# Shaping an antibody Fv against Alba

Our target is the DNA/RNA-binding protein Alba from a Candidatus Bathyarchaeota archaeon.

Target sequence: MPESASILVGKKPVLNYVMACLTLFYSGAKEVIIKARGRAISKAVSVAEALRRGFLTDIKIKNINIGTEQVQPKDRPTPVNVSTIEITLTR

Starting Fv, numbered sequentially along each chain: VH: EVQLVQSGAEVKKPGESLKISCQAFGYGASEHLIEWIRQMPGQGLEWIGLIHPGKSVANYNENFKGQATLSADKSSSTAYLQWSSLKASDTAMYFCARKRERDVSITALVYWGQGTMVTVSS VL: DVVMTQTPLSLPVTPGEPASISCTSGQSLEHSSGDYHLHWYLQKPGQSPKLLIYKVSNRASGVPDRFSGSGSGTDFTLKISRVEAEDVGVYFCSQLDLPEFTFGQGTKLEIK

Modelled complex:
């Protein structure tokens, strides 16, 4: 039984990621980690809050880890730095 | 064991609406997501969407927004698929399905209803 | 969205011989956790689909060991080491990009 699972927030609506987290929790995950980079960070926070406030009120935010990651865009000769977030939710 | 029992076959005319049901039996049914899949005759499977029965909140395949409406009655452990303004091309077998509880390693659809055949003809 | 392509679409097989079905996606199916949510289902004639293989290579409960799955990235394969008459039906690969499922077109396995 895995204790944690993660999702990577992208361009889909907030509700898609909320339902993804619900799928993982209902399947037995003890922790769900919401990951995001750059512009998706705001959406990741929205996902966590919507889940906690509207779906699973016993969820707690265990940890928020922020960082920087170097990525190589296909249309650029040099890497760029992007901000990252990992929000760990537990039930 | 979990069982999903669907309502019976229906014959409809173009322009009519559809409401089919999927009742869940077994332990822990009220909080699990119910998924709906369509299969047109001789063709593949199309995911319609899923619903959280406890909160009556649904996600839809973009191709079916505006046509399909998912709802649920938590007290009877029943999910519903509604389809407005049917066309002959909506003739299909409609399935409800669900993932296995408490096993995050299995993210596939494990439990399937028996299907509801819907025929739309003039 | 992700397109799942199966080959072949029709697969006639002599009983006792092996069979192989390919499922290809237009984009890598690897999740951030390193997992692939790529599943295989069998729909026998007149029945609902049944899960065969989940997450690429894991056999579902009650599935014989003649069924195996493999693959990574964009290319996945279901193999049947020795086809039996009861294996007739349509095989579907599916991808779960949580929470959404996408299915391949299906491969109809028939006995020659």
């Amino acid at each position: 039984m895995p204790e944690s699972a993660s999702i990577l927030v992208g361009k889909k609506p907030v509700l898609n990621y909320v339902m993804a987290c619900l799928t993982l929790f209902y399947s037995g995950a003890k922790e769900v980690i919401i990951k995001a980079r750059g512009r998706a960070i705001s959406k990741a926070v929205s996902v966590a809050e919507a889940l906690r406030r509207g779906f699973l009120t016993d969820i707690k935010i265990k940890n928020i880890n922020i960082g920087t990651e170097q990525v190589q865009p296909k249309d650029r000769p040099t890497p760029v730095n992007v901000s990252t977030i990992e929000i760990t939710l537990t039930r | 064991e979990v069982q999903l029992v669907q309502s019976g076959a229906e014959v409809k005319k173009p322009g009519e609406s559809l409401k089919i049901s999927c009742q869940a039996f077994g332990y822990g049914a009220s909080e699990h997501l119910i998924e709906w899949i369509r299969q047109m005759p001789g063709q593949g499977l199309e995911w319609i969407g899923l619903i959280h029965p406890g909160k009556s909140v649904a996600n839809y395949n973009e191709n079916f927004k505006g046509q399909a409406t998912l709802s649920a009655d938590k007290s009877s452990s029943t999910a519903y698929l509604q389809w407005s303004s049917l066309k002959a091309s909506d003739t299909a077998m409609y399935f409800c399905a669900r993932k296995r509880e408490r096993d995050v390693s299995i993210t596939a659809l494990v439990y399937w209803g028996q299907g509801t055949m819907v025929t739309v003809s003039s | 969205d992700v397109v799942m392509t199966q080959t072949p679409l029709s697969l006639p097989v002599t009983p006792g011989e092996p069979a192989s079905i390919s499922c290809t996606s237009g984009q890598s199916l690897e999740h951030s956790s390193g997992d692939y949510h790529l599943h295989w289902y069998l729909q026998k004639p007149g029945q609902s689909p049944k899960l065969l293989i989940y997450k690429v290579s894991n056999r579902a409960s009650g599935v014989p060991d003649r069924f195996s799955g493999s693959g990574s990235g964009t290319d996945f394969t279901l193999k049947i080491s020795r086809v039996e008459a009861e294996d007739v039906g349509v095989y579907f690969c599916s991808q779960l990009d949580l929470p959404e499922f996408t299915f391949g077109q299906g491969t109809k396995l028939e006995i020659k």

Every structure and outcome here is computed, so each verdict reflects how a predicted interface scores rather than any measurement.

## The CDR3 loops and the target's helical face

We begin in CDR-L3 of the light chain, with L:Pro99 to Ser, which is predicted to be damaging. The proline rests against the target's Asn16, Met19 and Ala20 (target residues carry no prefix). With serine, the model cannot place the binder reliably. Plausibly the ring supplies both a nonpolar surface and a fixed loop shape. The starting design remains the incumbent, our best so far.

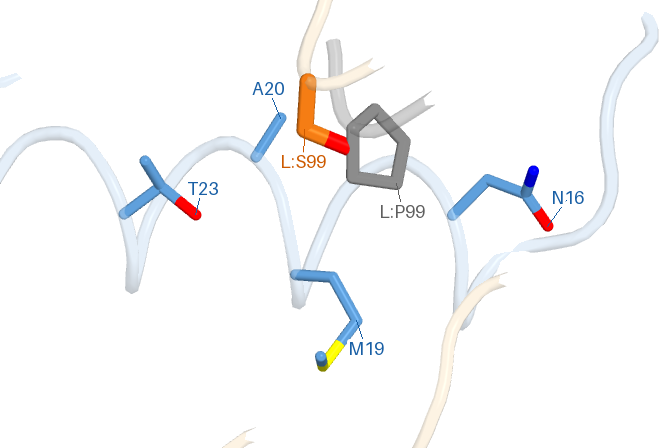
L:Pro99 to Ser, with the old side chain in gray, the new in orange, and target Asn16, Met19, Ala20 and Thr23 in blue. Only one of the repeated predictions is pictured each time, with dashes for its possible hydrogen bonds; the discussion ignores those that don't recur across predictions.

Round two makes a pair of replacements in the heavy chain's CDR-H3, H:Arg100 to Lys and H:Thr107 to Leu. The modelled interaction gets much stronger, and this becomes the incumbent. Either residue at H:100 only grazes Ser27, but H:Leu107 reaches Leu24, where threonine had no lasting contact. Elsewhere, H:Leu33 meets Leu22 and H:His52 meets Phe55, while L:Glu100 loses its hydrogen bond to Asn16. The new hydrophobic contact is a tempting explanation, though neither replacement is tested alone.

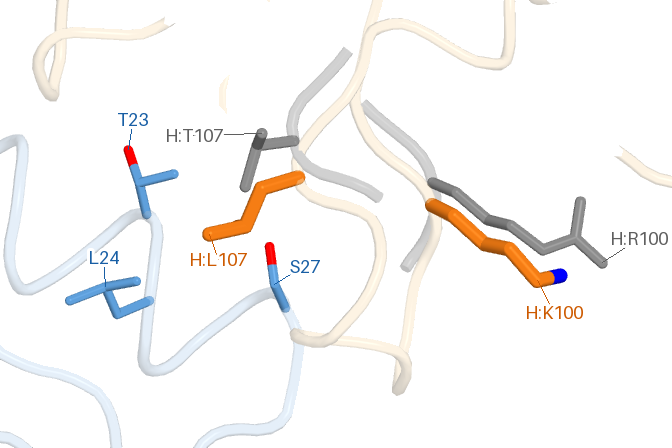
H:Thr107 to Leu and H:Arg100 to Lys, with target Thr23, Leu24 and Ser27.

Next comes H:Leu107 to Trp, and by the model the design is far less likely to bind. Leucine sat against Leu24, whereas tryptophan yields no trustworthy arrangement of the complex. We can only infer that the indole is too bulky for this spot. Leucine stays.

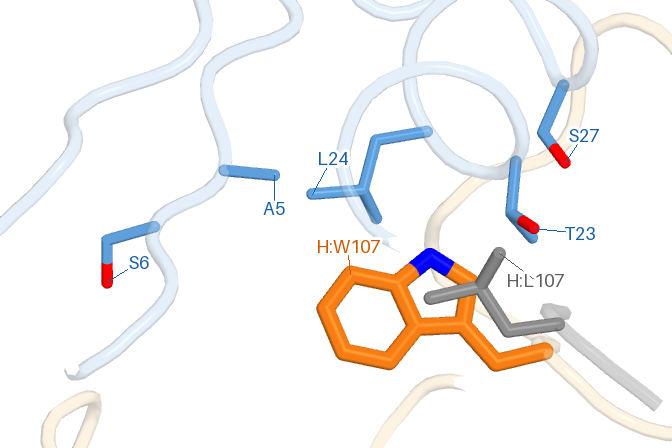
H:Leu107 to Trp, with target Ala5, Ser6, Thr23, Leu24 and Ser27.

## The heavy chain around Met19, Tyr26 and Ser27

In CDR-H2, H:Leu50 to Tyr is inferior by the score. Leucine lies against Met19, while tyrosine touches Thr23 instead and hydrogen-bonds to it. The whole binder shifts: H:Val104 and L:Pro99 pick up contacts, but H:His32 leaves Tyr26, and H:Leu33 leaves Leu22 and Thr23. It looks as though making room for the ring disturbs CDR-H1.

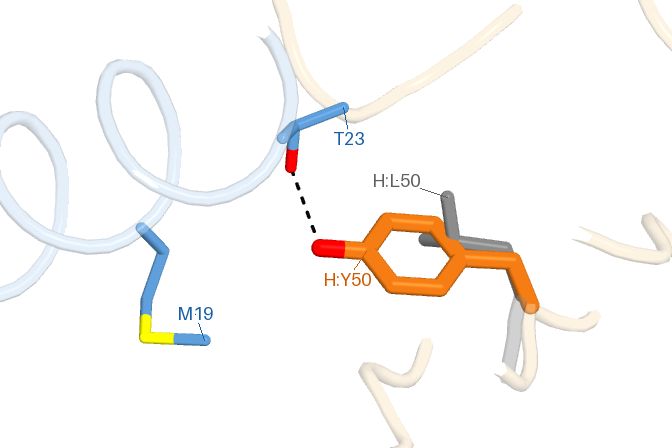
H:Leu50 to Tyr beside target Met19 and Thr23, with the old binder superimposed on the new pose.

Round five takes H:Arg102 to Gly in CDR-H3. This is predicted to be advantageous, and we carry it forward. Both residues make a backbone-to-backbone hydrogen bond with Ser27, which needs no side chain, so the contacts do not explain the gain. Perhaps glycine lets the loop adopt this shape with less strain.

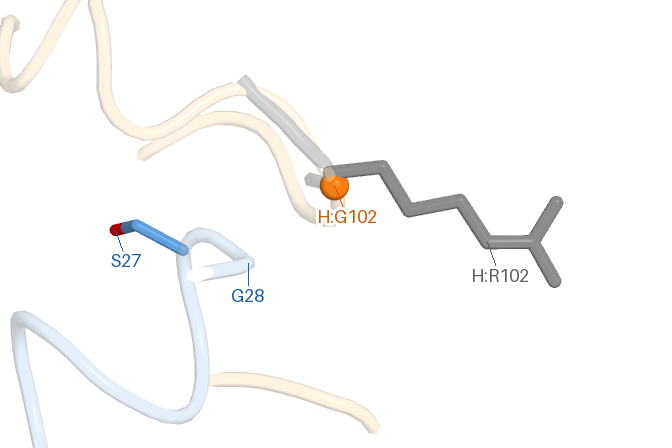
H:Arg102 to Gly, with target Ser27 and Gly28.

With H:His52 to Phe in CDR-H2, the modelled interaction gets weaker. Histidine hydrogen-bonds to Tyr26 and leans on both Tyr26 and Phe55. Phenylalanine spreads across Met19, Leu22, Thr23 and Tyr26, but cannot form that bond. Its neighbours adjust too: H:His32 loses Tyr26, and H:Val57 trades Leu15 for Met19. Broader nonpolar contact apparently fails to repay these losses, and histidine stays.

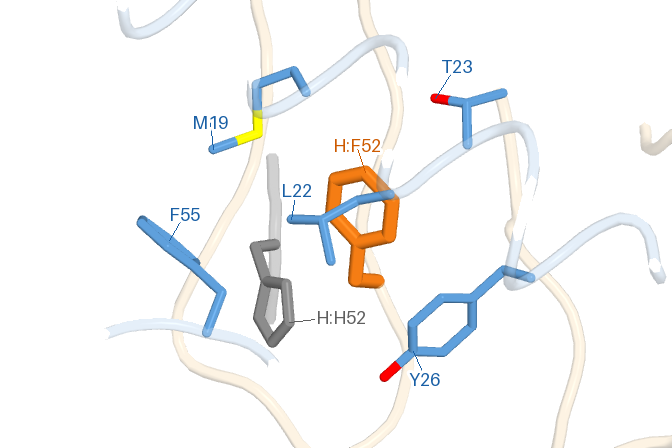
H:His52 to Phe, with target Met19, Leu22, Thr23, Tyr26 and Phe55.

Round seven combines H:Leu50 to Val with L:Ser32 to Asn in CDR-L1, and the pair is far inferior by the score. Valine still touches Met19, and asparagine hydrogen-bonds to Ser6, which the incumbent's serine only brushes. H:Leu33 and H:His52 even gain contacts. None of this accounts for the drop, and we cannot assign it to either replacement. Neither is kept.

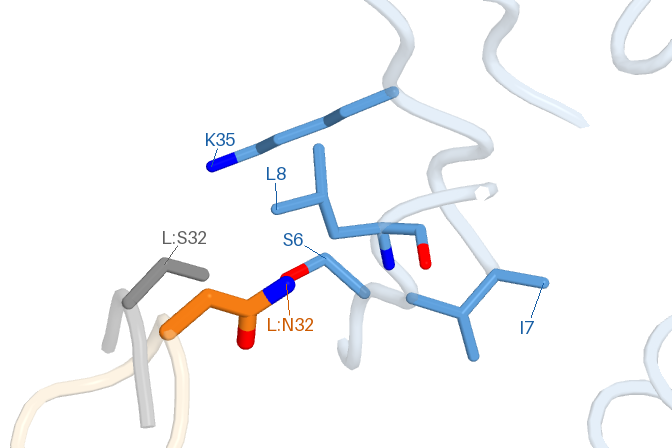
L:Ser32 to Asn, with target Ser6, Ile7, Leu8 and Lys35.

## Along the helix from Leu15 to Leu24

Now we take H:Asn59 to Leu in CDR-H2. By the model, this design is more likely to bind, and it becomes the incumbent. Asparagine lay against Asn16 and Met19. Leucine keeps both and extends to Leu15, while H:Val57 also reaches Met19. A reasonable reading is that the greasy surface of Leu15 and Met19 prefers a hydrocarbon partner to an amide of similar size.

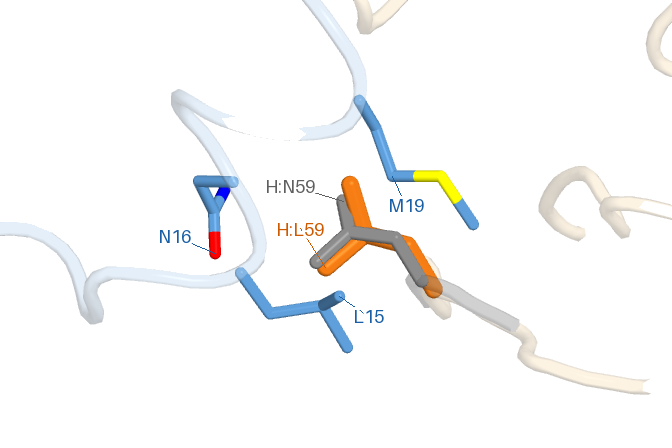
H:Asn59 to Leu, with target Leu15, Asn16 and Met19.

Over in CDR-L3, L:Leu98 to Ala is predicted to be severely damaging. Leucine spans Ala20, Thr23 and Leu24, on neighbouring turns of the helix, and alanine reaches only Ala20. H:Val104 gains a contact with Glu3, but the short methyl group probably leaves a gap in the middle of the interface. We keep the leucine.

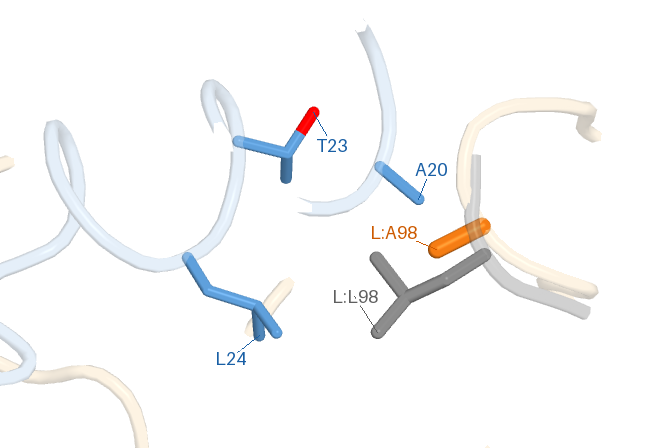
L:Leu98 to Ala, with target Ala20, Thr23 and Leu24.

Round ten, H:Ser105 to Arg in CDR-H3, is predicted to be tolerated, with no real change. Neither residue holds a consistent contact with the target, which may be why the extra length and positive charge matter so little. The incumbent keeps its serine.

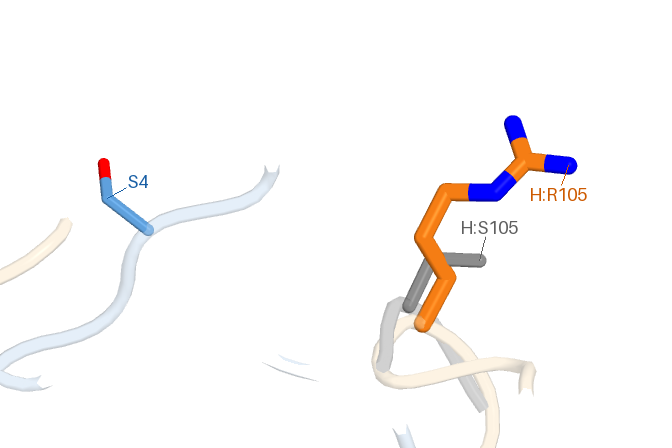
H:Ser105 to Arg, with target Ser4.

## CDR-H2 over Met19 and Phe55

We return to H:His52 to Phe, now with H:Leu59 in place, and it is about level with the incumbent by the score. The hydrogen bond to Tyr26 goes again, but this time the ring keeps Phe55 while touching Met19, Leu22 and Tyr26. Retaining that aromatic partner may offset the loss, so the cost of a replacement seems to depend on its neighbours. Histidine remains.

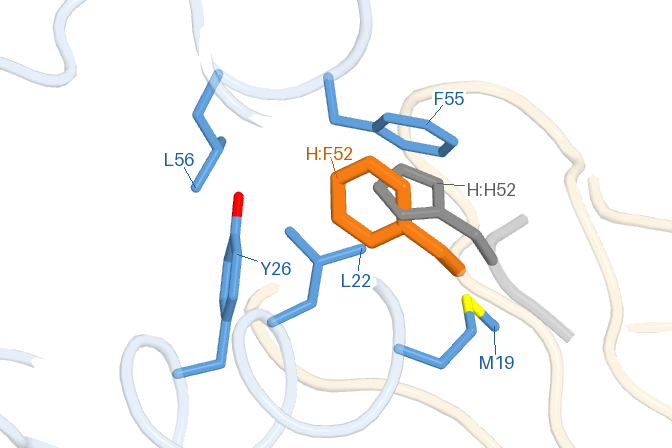
H:His52 to Phe, with target Met19, Leu22, Tyr26, Phe55 and Leu56.

Round twelve pairs H:Leu59 to Asn with H:Ser105 to Arg, and the modelled interaction gets weaker. Asparagine hydrogen-bonds to Asn16 but gives up Leu15. H:Val57 loses Met19, and the bond from L:Glu100 to Asn16, present again in the incumbent, disappears. The arginine finds no stable partner and was neutral alone, so the reversal at H:59 is the likely cause.

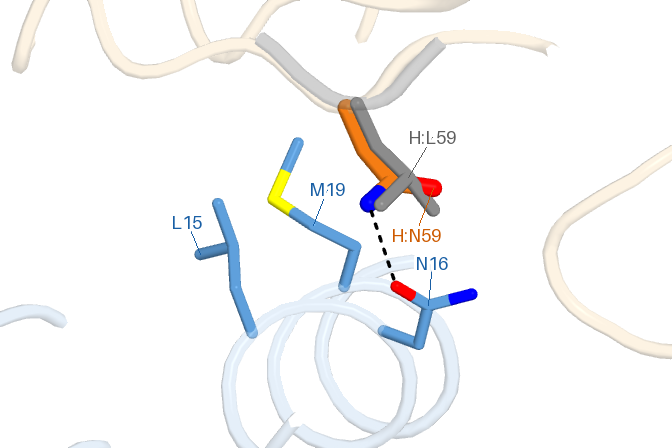
H:Leu59 to Asn, with target Leu15, Asn16 and Met19.

What about H:Leu50 to Ile? The design is about as likely to bind as before, by the model. Isoleucine covers Met19 as leucine does. Nearby, H:Leu33 and H:His52 gain Leu22, while H:Val57 lets go of Met19. An aliphatic side chain of the same size seems to serve equally well despite its different branching, and the incumbent stands.

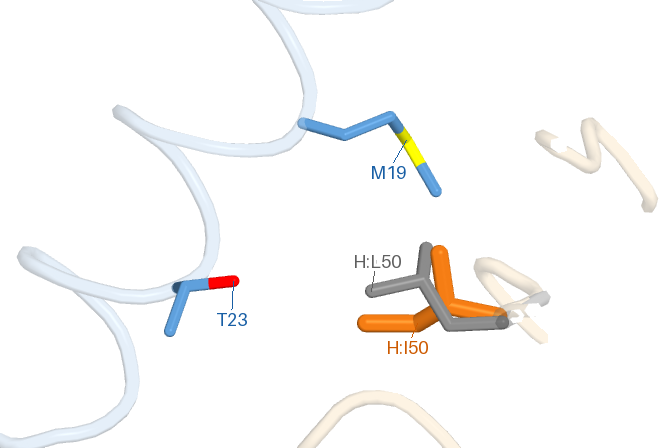
H:Leu50 to Ile, with target Met19 and Thr23.

H:Lys55 to Asp reverses a charge in the same loop, and the modelled interaction is essentially unchanged. Both side chains lie against Phe55, and neither forms a salt bridge with the target. That suggests the sign of the charge matters little here. We continue with lysine.

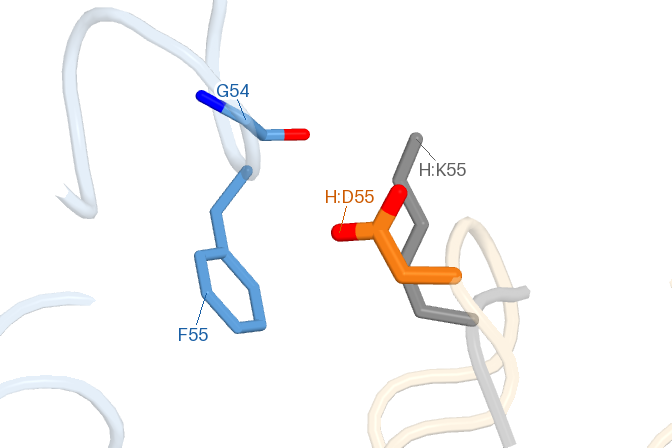
H:Lys55 to Asp, with target Gly54 and Phe55.

## The central helix and the target's N-terminal edge

Round fifteen joins H:Leu59 to Asn with L:Leu98 to Ala, a combination predicted to be highly damaging. Asparagine again exchanges Leu15 for a hydrogen bond to Asn16, and alanine falls short of Thr23 and Leu24. New contacts elsewhere, including a bond from L:Ser32 to Ser6, do not rescue it. Earlier rounds suggest that both replacements cost something, with the alanine sufficient for a large loss.

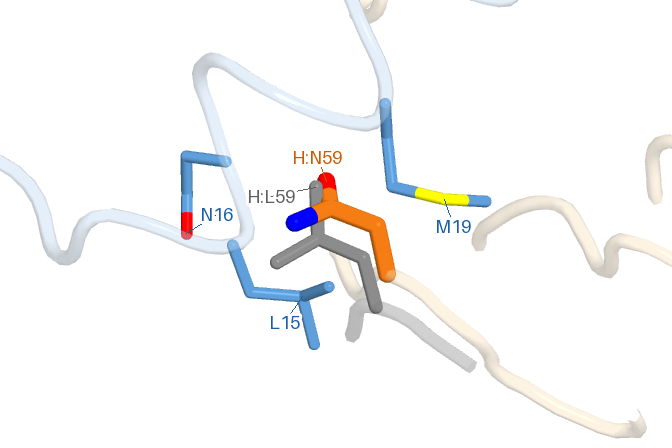
H:Leu59 to Asn, shown against target Leu15, Asn16 and Met19.

We revisit H:Leu50 to Tyr on the present incumbent, and the modelled interaction gets much weaker. This time tyrosine stays on Met19, as leucine does, and hydrogen-bonds to its backbone. However, H:His52 loses Phe55, and L:Asp97 loses its salt bridge to Lys12. In both tyrosine rounds a local hydrogen bond comes with losses elsewhere, which suggests that the ring fits poorly.

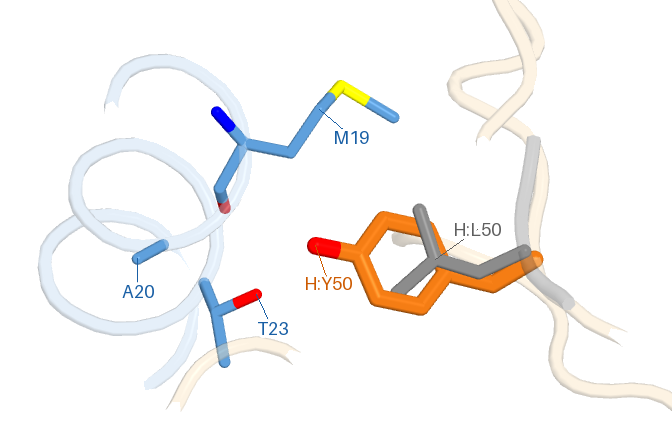
H:Leu50 to Tyr, with target Met19, Ala20 and Thr23.

Next, H:Ser105 to Arg accompanies L:Leu98 to Ala, leaving the design much less likely to bind, by the model. Arginine just skims Glu3, where serine had no regular partner, and alanine again holds only Ala20. Given how each behaved alone, the lost cover over Thr23 and Leu24 is the probable reason.

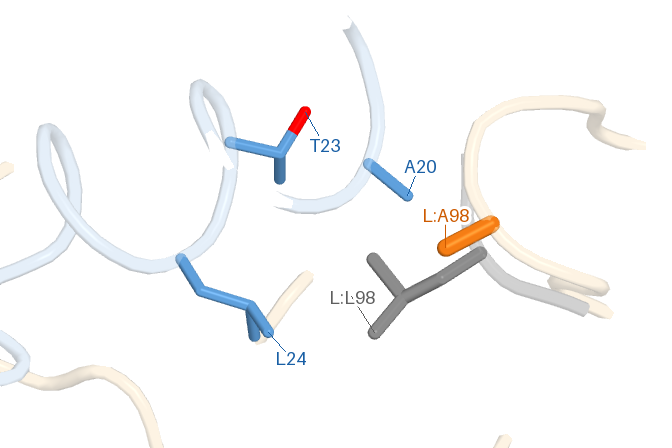
L:Leu98 to Ala, shown against target Ala20, Thr23 and Leu24.

In CDR-L1, L:Asp35 to Pro is predicted to be tolerated, without benefit. Aspartate makes only glancing contact with Ser4, and proline has no persistent contact, although L:Ser32 now touches Leu8. This peripheral position appears to contribute little, and the replacement is not adopted.

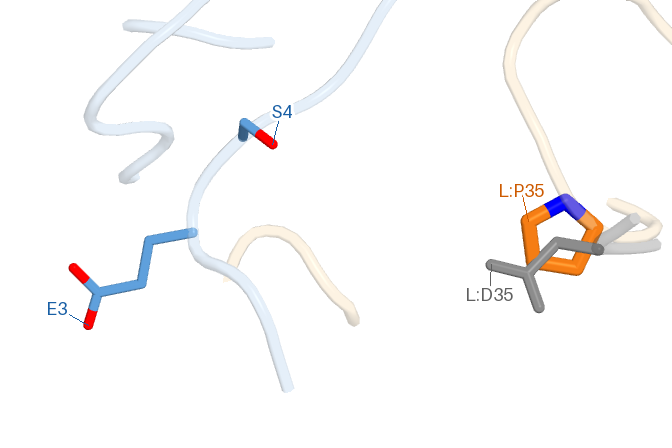
L:Asp35 to Pro, with target Glu3 and Ser4.

## The interface as a whole

The best design overall is the incumbent from round eight, far superior to the start by the score. It carries H:Asn59 to Leu, H:Arg100 to Lys, H:Arg102 to Gly and H:Thr107 to Leu, and its interface is predicted with confidence.

Its sequence: VH: EVQLVQSGAEVKKPGESLKISCQAFGYGASEHLIEWIRQMPGQGLEWIGLIHPGKSVALYNENFKGQATLSADKSSSTAYLQWSSLKASDTAMYFCARKKEGDVSILALVYWGQGTMVTVSS VL: DVVMTQTPLSLPVTPGEPASISCTSGQSLEHSSGDYHLHWYLQKPGQSPKLLIYKVSNRASGVPDRFSGSGSGTDFTLKISRVEAEDVGVYFCSQLDLPEFTFGQGTKLEIK

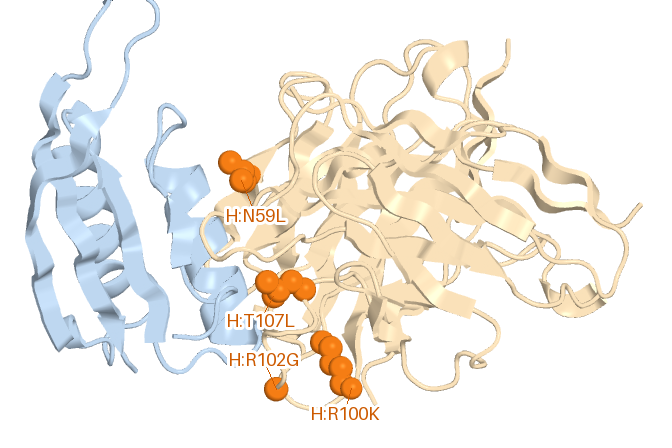
The whole final complex, with the target in pale blue, the binder in pale orange, and side chains that differ from the start as orange spheres.

So what does Alba want from a binder? The predictions favor leucine-sized hydrophobic side chains along its helix: H:Leu59 over Leu15 and Met19, leucine or isoleucine at H:50 on Met19, L:Leu98 across Ala20, Thr23 and Leu24, and probably H:Leu107 on Leu24. They also prefer proline to serine at L:99, beside Met19 and Ala20.

Polar contacts surround that core in the model. H:His52 hydrogen-bonds to Tyr26 and touches Phe55, and phenylalanine at best matches it. The backbone from H:102 to H:104 bonds to Ser27, with glycine favored over arginine at H:102. The acidic L:Asp97 and L:Glu100 pair with Lys12, though neither is tested by replacement.

The predictions leave some freedom at H:55, H:105 and L:35. They argue against large aromatics at H:50 and H:107, against shrinking L:Leu98, and against giving up hydrophobic cover on the helix for the sake of a new hydrogen bond.